The target is an isochorismatase from Vallitalea.

Target sequence: MKRAYLLIDYVYDFIDDQGVLSLGKRGQAIRPNILKVINDIKEKDETLYVCNDNHEKESYNYSPESKLFPLHCNKKGSKLAIDEELFSQIMPKRTYNISKVMYSSFNGTVLNLVLQQQGIRELVLMGVCTDICVLHTAIDAYNLGYEITVISDCCCGLTDEGHQFAINHFRNTLGANIITSKDI

Starting binder sequence: GDKEVTLTPEEVKKIVKGDSSILDDMDPDIDLVREMAKDLLKVSKNYSKVILTVGKTGAIIAQFIEKKDN

Folding the sequences together gives this model.
């Protein structure tokens, strides 16, 4: 079964100590696992989709999200929270950047069309937050007919309780396969 | 650092057909670029431009720019 890997919202504003909506050390703690998986994707000659929140000030003010959160993931805030030199060394030969403005990586993006054209049937999910953008992406993937795998130690929830709720939902309601970075 | 080029759908189509001269300054793995360009062409009605970045290892990042009237 052909599969692709999604790294969701692992960006400056959610991960760096100075980020607007930083998860702090909890979000930083999963980085080594994510780096391992990215390199494993490269060695397997598989495809990585980097799906990042990317808001502009004018349009953000009209979004439903603006009622809950300040402007974030704008410019620098949307940049991948992995050292650029290191990423350039470990990234898979085929990598796609998908900019998004909604929780789901599918909403308003070309993601589904690109995946369908490549014959992708399984999505392997990582990133933040487990119980927000990862959750919404997984729900859309389910409703679009993808088989889902989630790498649990490459995800971080808004809270630990939210993370565990989302993992249980993936397993029990979406029928997802839950693995760790060591299983790749 | 990394080298990049911005391509219209028509330029992507030229690459698929074997005219990769727009990439001469990037020195990419041409077989990989043509493989990706074939996939990018299949979805060309859904973007106005695509940015290709060639990393130091020869890996390629494709980033879509949404279609708009300009």

All structures and binding effects described here were predicted by computation, and none was measured.

The first variant made two substitutions in the starting minibinder, Q63→L and E66→R. Q63, on the binder's third strand, lay against target N97, and E66, in the following loop, grazed target G108. The pair was expected to hurt binding severely. No reliable bound arrangement emerged, so neither substitution could be blamed alone. The starting design remained the template, the best design so far, on which each new variant was built.

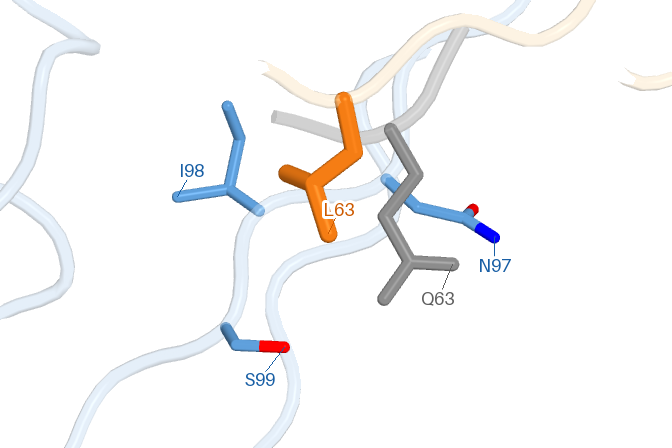
Q63→L laid onto the template's pose near target N97, I98 and S99, with the old side chain gray, the new one orange and target residues blue. Only one of the repeated predictions is pictured each time, with dashes for its possible hydrogen bonds; the description keeps to bonds found in a majority of the models.

Next came A62→V alone. A62 paired its backbone with target T95 and N97, joining the binder's third strand to a target strand, and rested against target Y96. This substitution was expected to help, and it entered the template. Valine kept the same partners, although binder V43 and I61 lost touch with target Q117 and N97, respectively. Its branched side chain favors strand conformations and may also have covered the Y96 ring better.

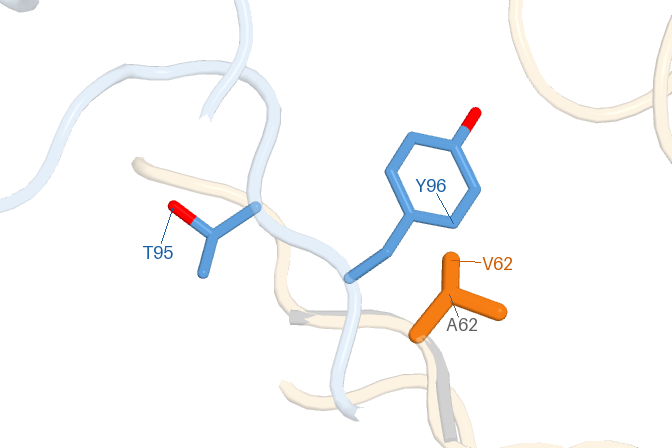
A62→V beside target T95 and Y96.

Another variant combined D2→N, V62→A and Q63→P. D2 had no steady partner, V62 sat against target Y96, and in this template Q63 touched target N97 and hydrogen-bonded to target S99. Binding was expected to suffer badly. The binder could not be placed with confidence. Proline lacks a backbone amide hydrogen and may have distorted the pairing strand, though the helpful valine had also been removed.

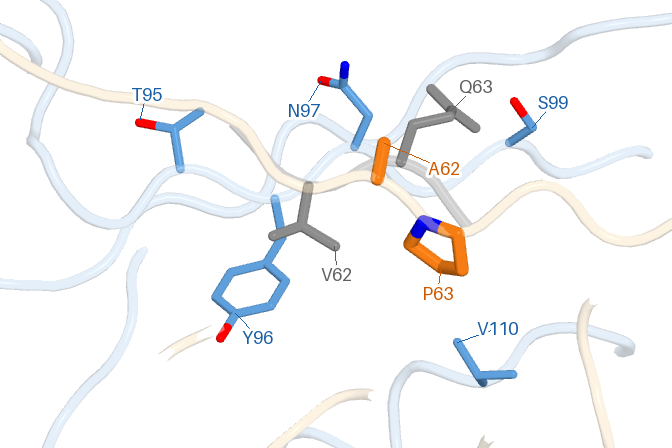
V62→A and Q63→P with target T95, Y96, N97, S99 and V110.

K42→F, I61→F and V62→A were then tried together. K42, on the binder's second helix, leaned on target Q117, while I61 touched target M91 and T95, and V62 touched target Y96. The set was expected to hurt greatly, and the template stood. F42 additionally reached target L113, and F61 reached target F87 and N97, but binder F64 lost target V114 and binder Q63 lost its bond to target S99. The rings may have shifted the fit, or simply failed to make up for the missing valine.

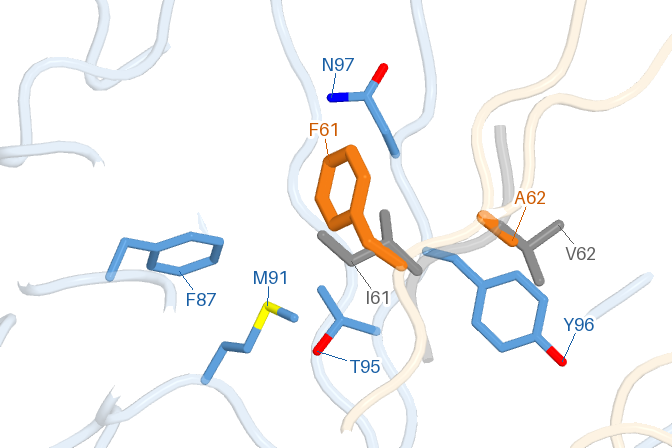
I61→F and V62→A among target F87, M91, T95, Y96 and N97.

The following variant carried K56→R, A59→S and Q63→I. The loop residue K56 formed a salt bridge with target E85, A59 nestled against target M91 and K93, and Q63 met target N97 and S99. Together they were expected to do heavy damage to binding. No dependable complex was obtained. Arginine preserved the charge, so the polar serine or the branched isoleucine seemed likelier causes, but none was tested separately.

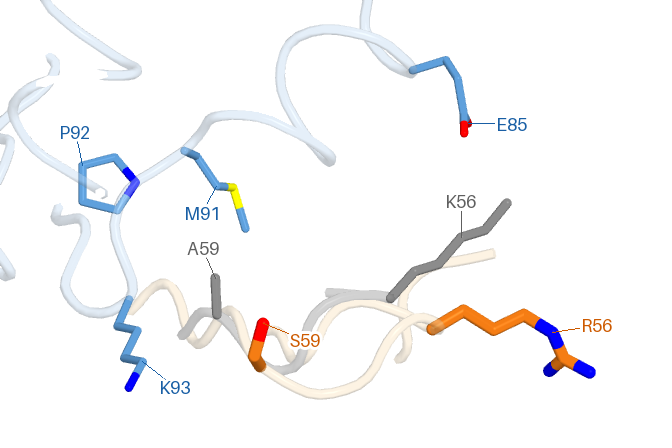
A59→S and K56→R laid onto the template's pose near target E85, M91, P92 and K93.

G55→K, I61→N and Q63→W came next. G55, on the binder's second strand, only brushed target M91. I61 lay against target M91 and T95, and Q63 contacted target N97 and S99. The combination was expected to help, and all three joined the template. K55 packed against target S88 and M91 and hydrogen-bonded to S88. N61 kept M91 and hydrogen-bonded to target N97, against which W63 also lay, and V62 gained a backbone bond to that same asparagine. These additions apparently outweighed the loss of the bond to target S99 and of binder K56's salt bridge.

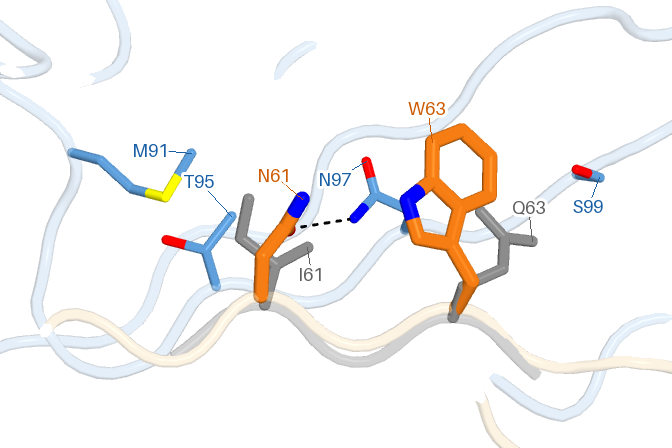
I61→N and Q63→W with target M91, T95, N97 and S99.

The reversions K55→G and W63→Q were made with N61 left in place. K55 had engaged target S88 and M91, and W63 had covered target N97. Going back was expected to hurt, so the template kept both. Glycine scarcely reached S88 or M91, while glutamine recovered its bond to target S99. Binder D2 and T57 also picked up target S88 and Q89, respectively. The lysine, the tryptophan or both evidently offered more, perhaps by burying more surface.

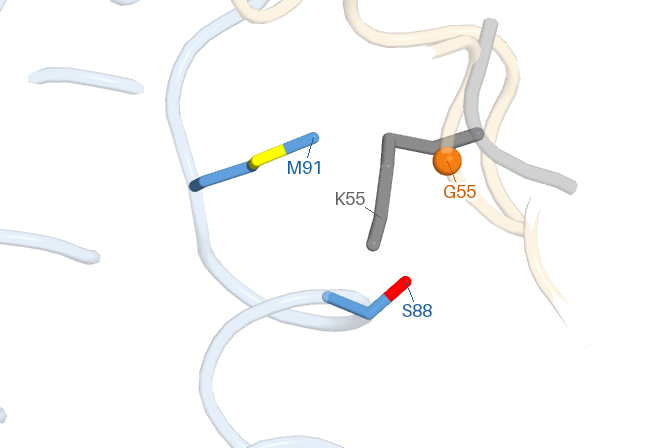
K55→G beside target S88 and M91.

V62→A was then examined by itself. V62 bonded through its backbone to target T95 and N97 and packed against target Y96. This one substitution was expected to hurt substantially, and valine stayed. Alanine retained all the same partners, so those alone did not explain the drop. As with the opposite substitution earlier, the result suggested that valine mattered for its strand preference or its fuller fit against the tyrosine.

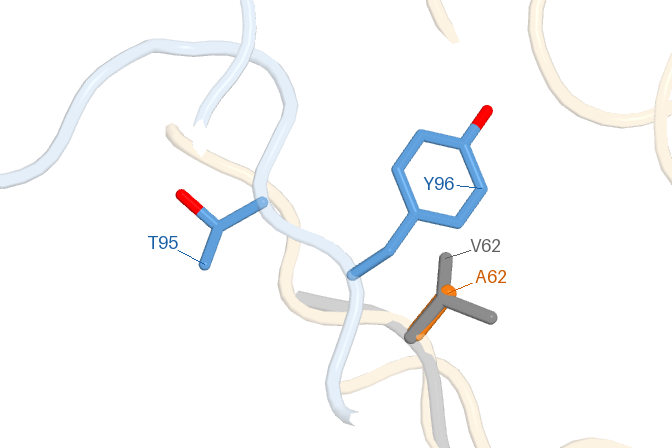
V62→A beside target T95 and Y96.

A further variant brought together D39→E, A59→L and F64→L. D39, on the binder's second helix, touched target Q118, and A59 touched target M91 and K93. F64 sat in a largely hydrophobic patch formed by target Y96, I98, V110 and V114. The expected harm to binding was large, and no trustworthy pose was found. Leucine may have been too big at 59 or too small at 64, and an effect of the longer acid could not be excluded.

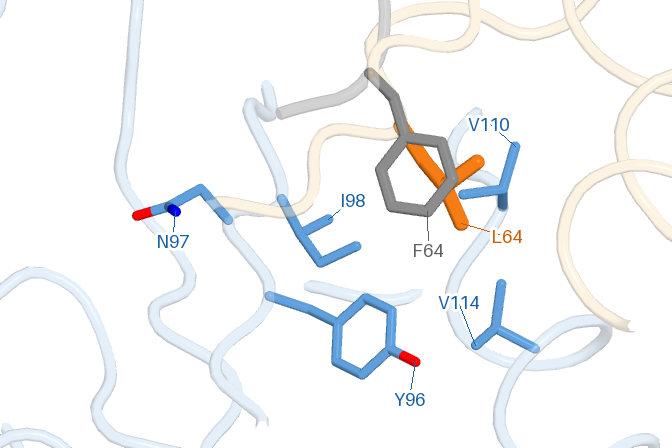
F64→L laid onto the template's pose among target Y96, N97, I98, V110 and V114.

D39→N exchanged the aspartate resting on target Q118 for its neutral counterpart. It was expected to hurt, and the template was unchanged. Asparagine still touched Q118, while binder N46 shifted from target L113 to V110. Because the two side chains are similar in shape, the negative charge or the carboxylate's strength as a hydrogen-bond acceptor probably contributed, although no salt bridge was seen.

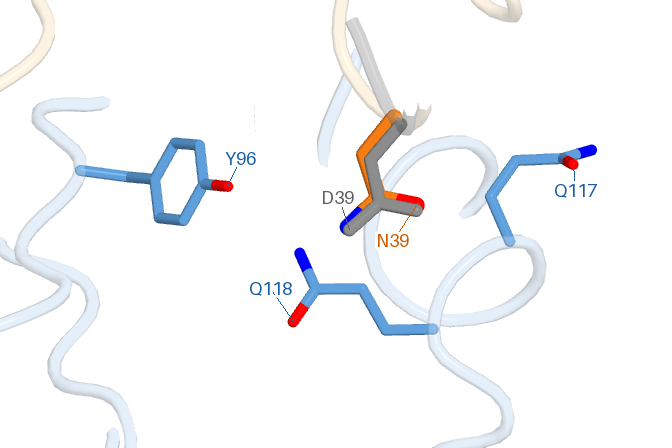
D39→N near target Y96, Q117 and Q118.

L32→M and V43→P both altered the binder's second helix. L32 lay along target R94, and V43 pressed on L113 and V114 of a target helix. A steep loss of binding was expected from the pair. The placement of the binder became uncertain. Proline interrupts helical hydrogen bonding, making it the more plausible cause, though methionine was not tried alone.

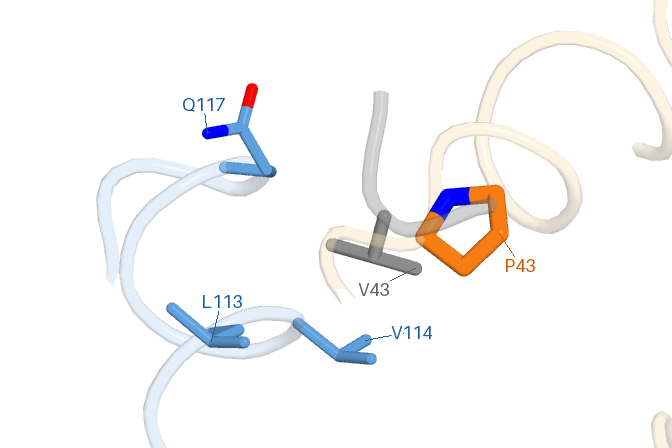
V43→P laid onto the template's pose near target L113, V114 and Q117.

T57→A was paired with V62→E. The loop residue T57 made only glancing contact with target S88 and Q89, whereas V62 sat in the paired strand against target Y96. This variant was expected to hurt markedly, and it gave no convincing complex. Glutamate favors strands less than valine and would put a charge where nonpolar packing had been, so it was the likelier source of trouble.

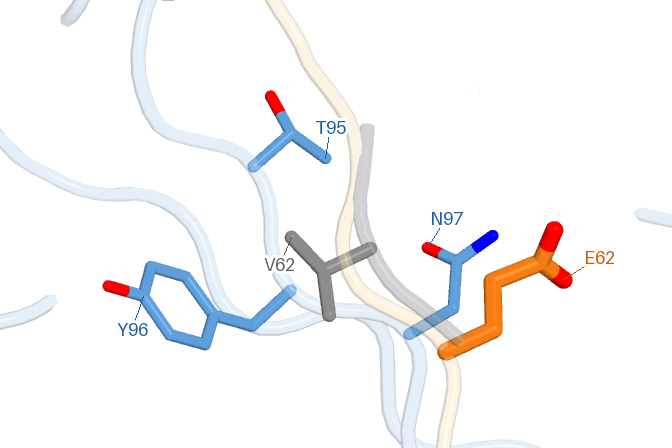
V62→E with target T95, Y96 and N97.

F64→Y added a hydroxyl to the ring that lay among target Y96, I98, V110 and V114. The substitution was expected to hurt a great deal, and phenylalanine was retained. Tyrosine touched the same residues, leaving no obvious lost contact to blame. The hydroxyl may have crowded the patch or been shielded from water without finding a hydrogen-bond partner.

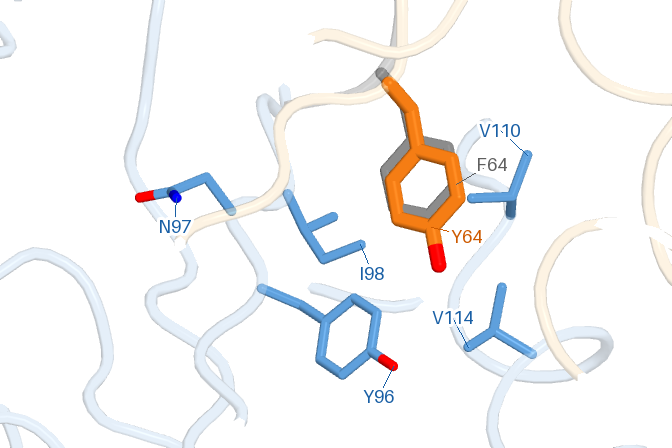
F64→Y among target Y96, N97, I98, V110 and V114.

The next variant contained M36→F, V43→A and I60→M. On the binder's helix, M36 touched target R94 and Y96, and V43 touched target L113 and V114. On its strand, I60 formed backbone bonds with target K93 and T95. These substitutions were expected to impair binding seriously, and the bound geometry could not be established. A rigid ring at 36, reduced packing at 43 and weaker strand preference at 60 were all possible causes.

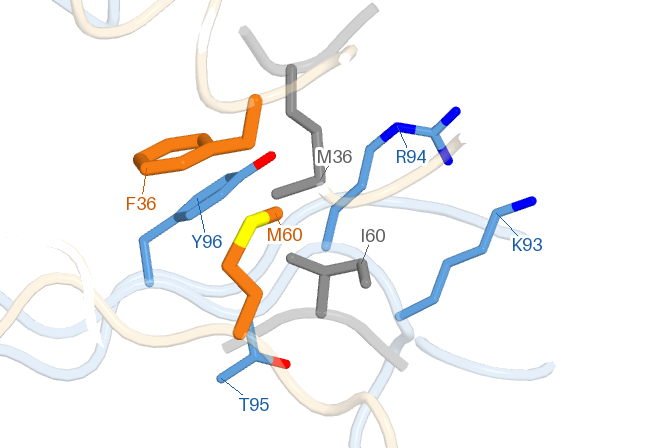
M36→F and I60→M with target K93, R94, T95 and Y96.

K42→G was combined with E66→K. K42 rested on target Q117, and E66 skimmed target S99, G108 and T109. The pair was expected to help, and both substitutions passed into the template. K66 hydrogen-bonded to the backbone of target G108, which suits lysine because it can donate to a carbonyl oxygen and glutamate cannot. G42 hardly met Q117, but nearby binder D39 gained a hydrogen bond to target Q118. Either new bond could have contributed, and the substitutions were not separated.

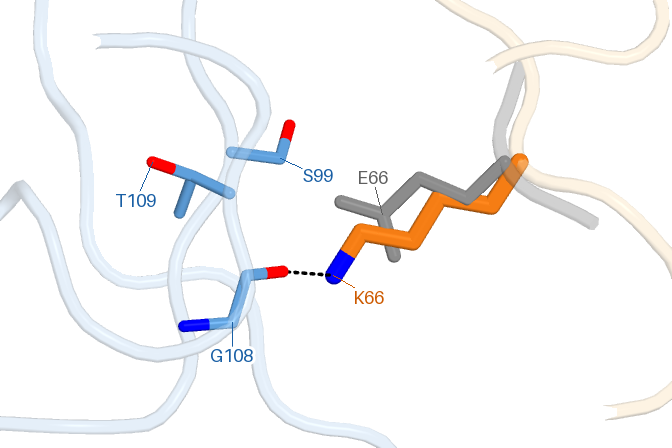
E66→K near target S99, G108 and T109.

N46→D, N61→S and F64→I were then introduced. The loop residue N46 touched target L113, N61 touched target M91 and bonded to target N97, and F64 occupied the hydrophobic patch. They were expected to hurt considerably, so the template held. D46 kept L113, and S61 kept the bond to N97 but lost M91. I64 reached only target V110, giving up Y96, I98 and V114. That lost packing was a likely cause, though the other substitutions may have added to it.

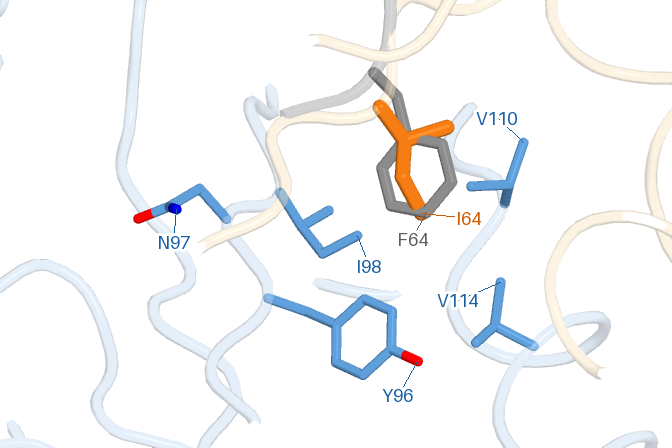
F64→I among target Y96, N97, I98, V110 and V114.

The best design overall carried K42→G, G55→K, I61→N, A62→V, Q63→W and E66→K. Its interface was modelled with confidence, and it was expected to bind far better than the starting design.

Final binder sequence: GDKEVTLTPEEVKKIVKGDSSILDDMDPDIDLVREMAKDLLGVSKNYSKVILTVKKTGAINVWFIKKKDN

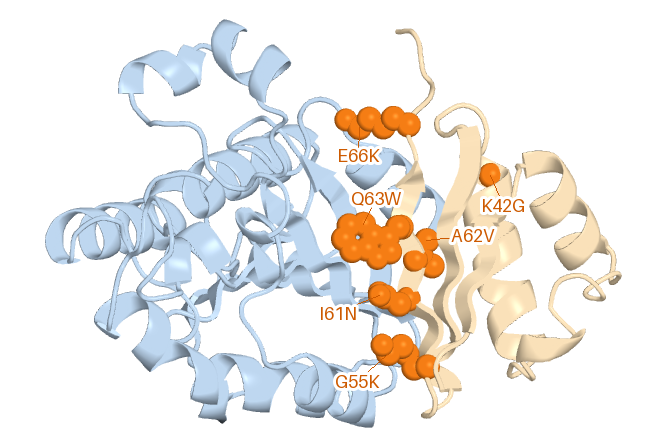
The whole final complex, with the target pale blue, the binder pale orange and side chains that differ from the start shown as orange spheres.

Taken together, the predictions favored a binder that paired its strand, through positions 60 and 62, with target K93, T95 and N97. The clearest side-chain preferences were valine at 62 against target Y96 and phenylalanine at 64 among target Y96, I98, V110 and V114. Aspartate at 39, facing target Q118, was preferred to asparagine.

Around this core, the predictions favored, though only in combinations, a long lysine at 55 reaching target S88 and M91, asparagine at 61 and tryptophan at 63 on target N97, and lysine at 66 bonding to the target's G108 backbone, introduced alongside glycine at 42. The best design also kept a small A59 beside target M91, nonpolar L32, M36 and V43 along its helix, and a salt bridge from E35 to target R94, although none of these was tested alone.

The predictions argued most directly against alanine at 62 and tyrosine at 64. With less certainty, because other substitutions accompanied them, they also disfavored a charge at 62, smaller aliphatic side chains at 64, and proline in the contacting helix or strand.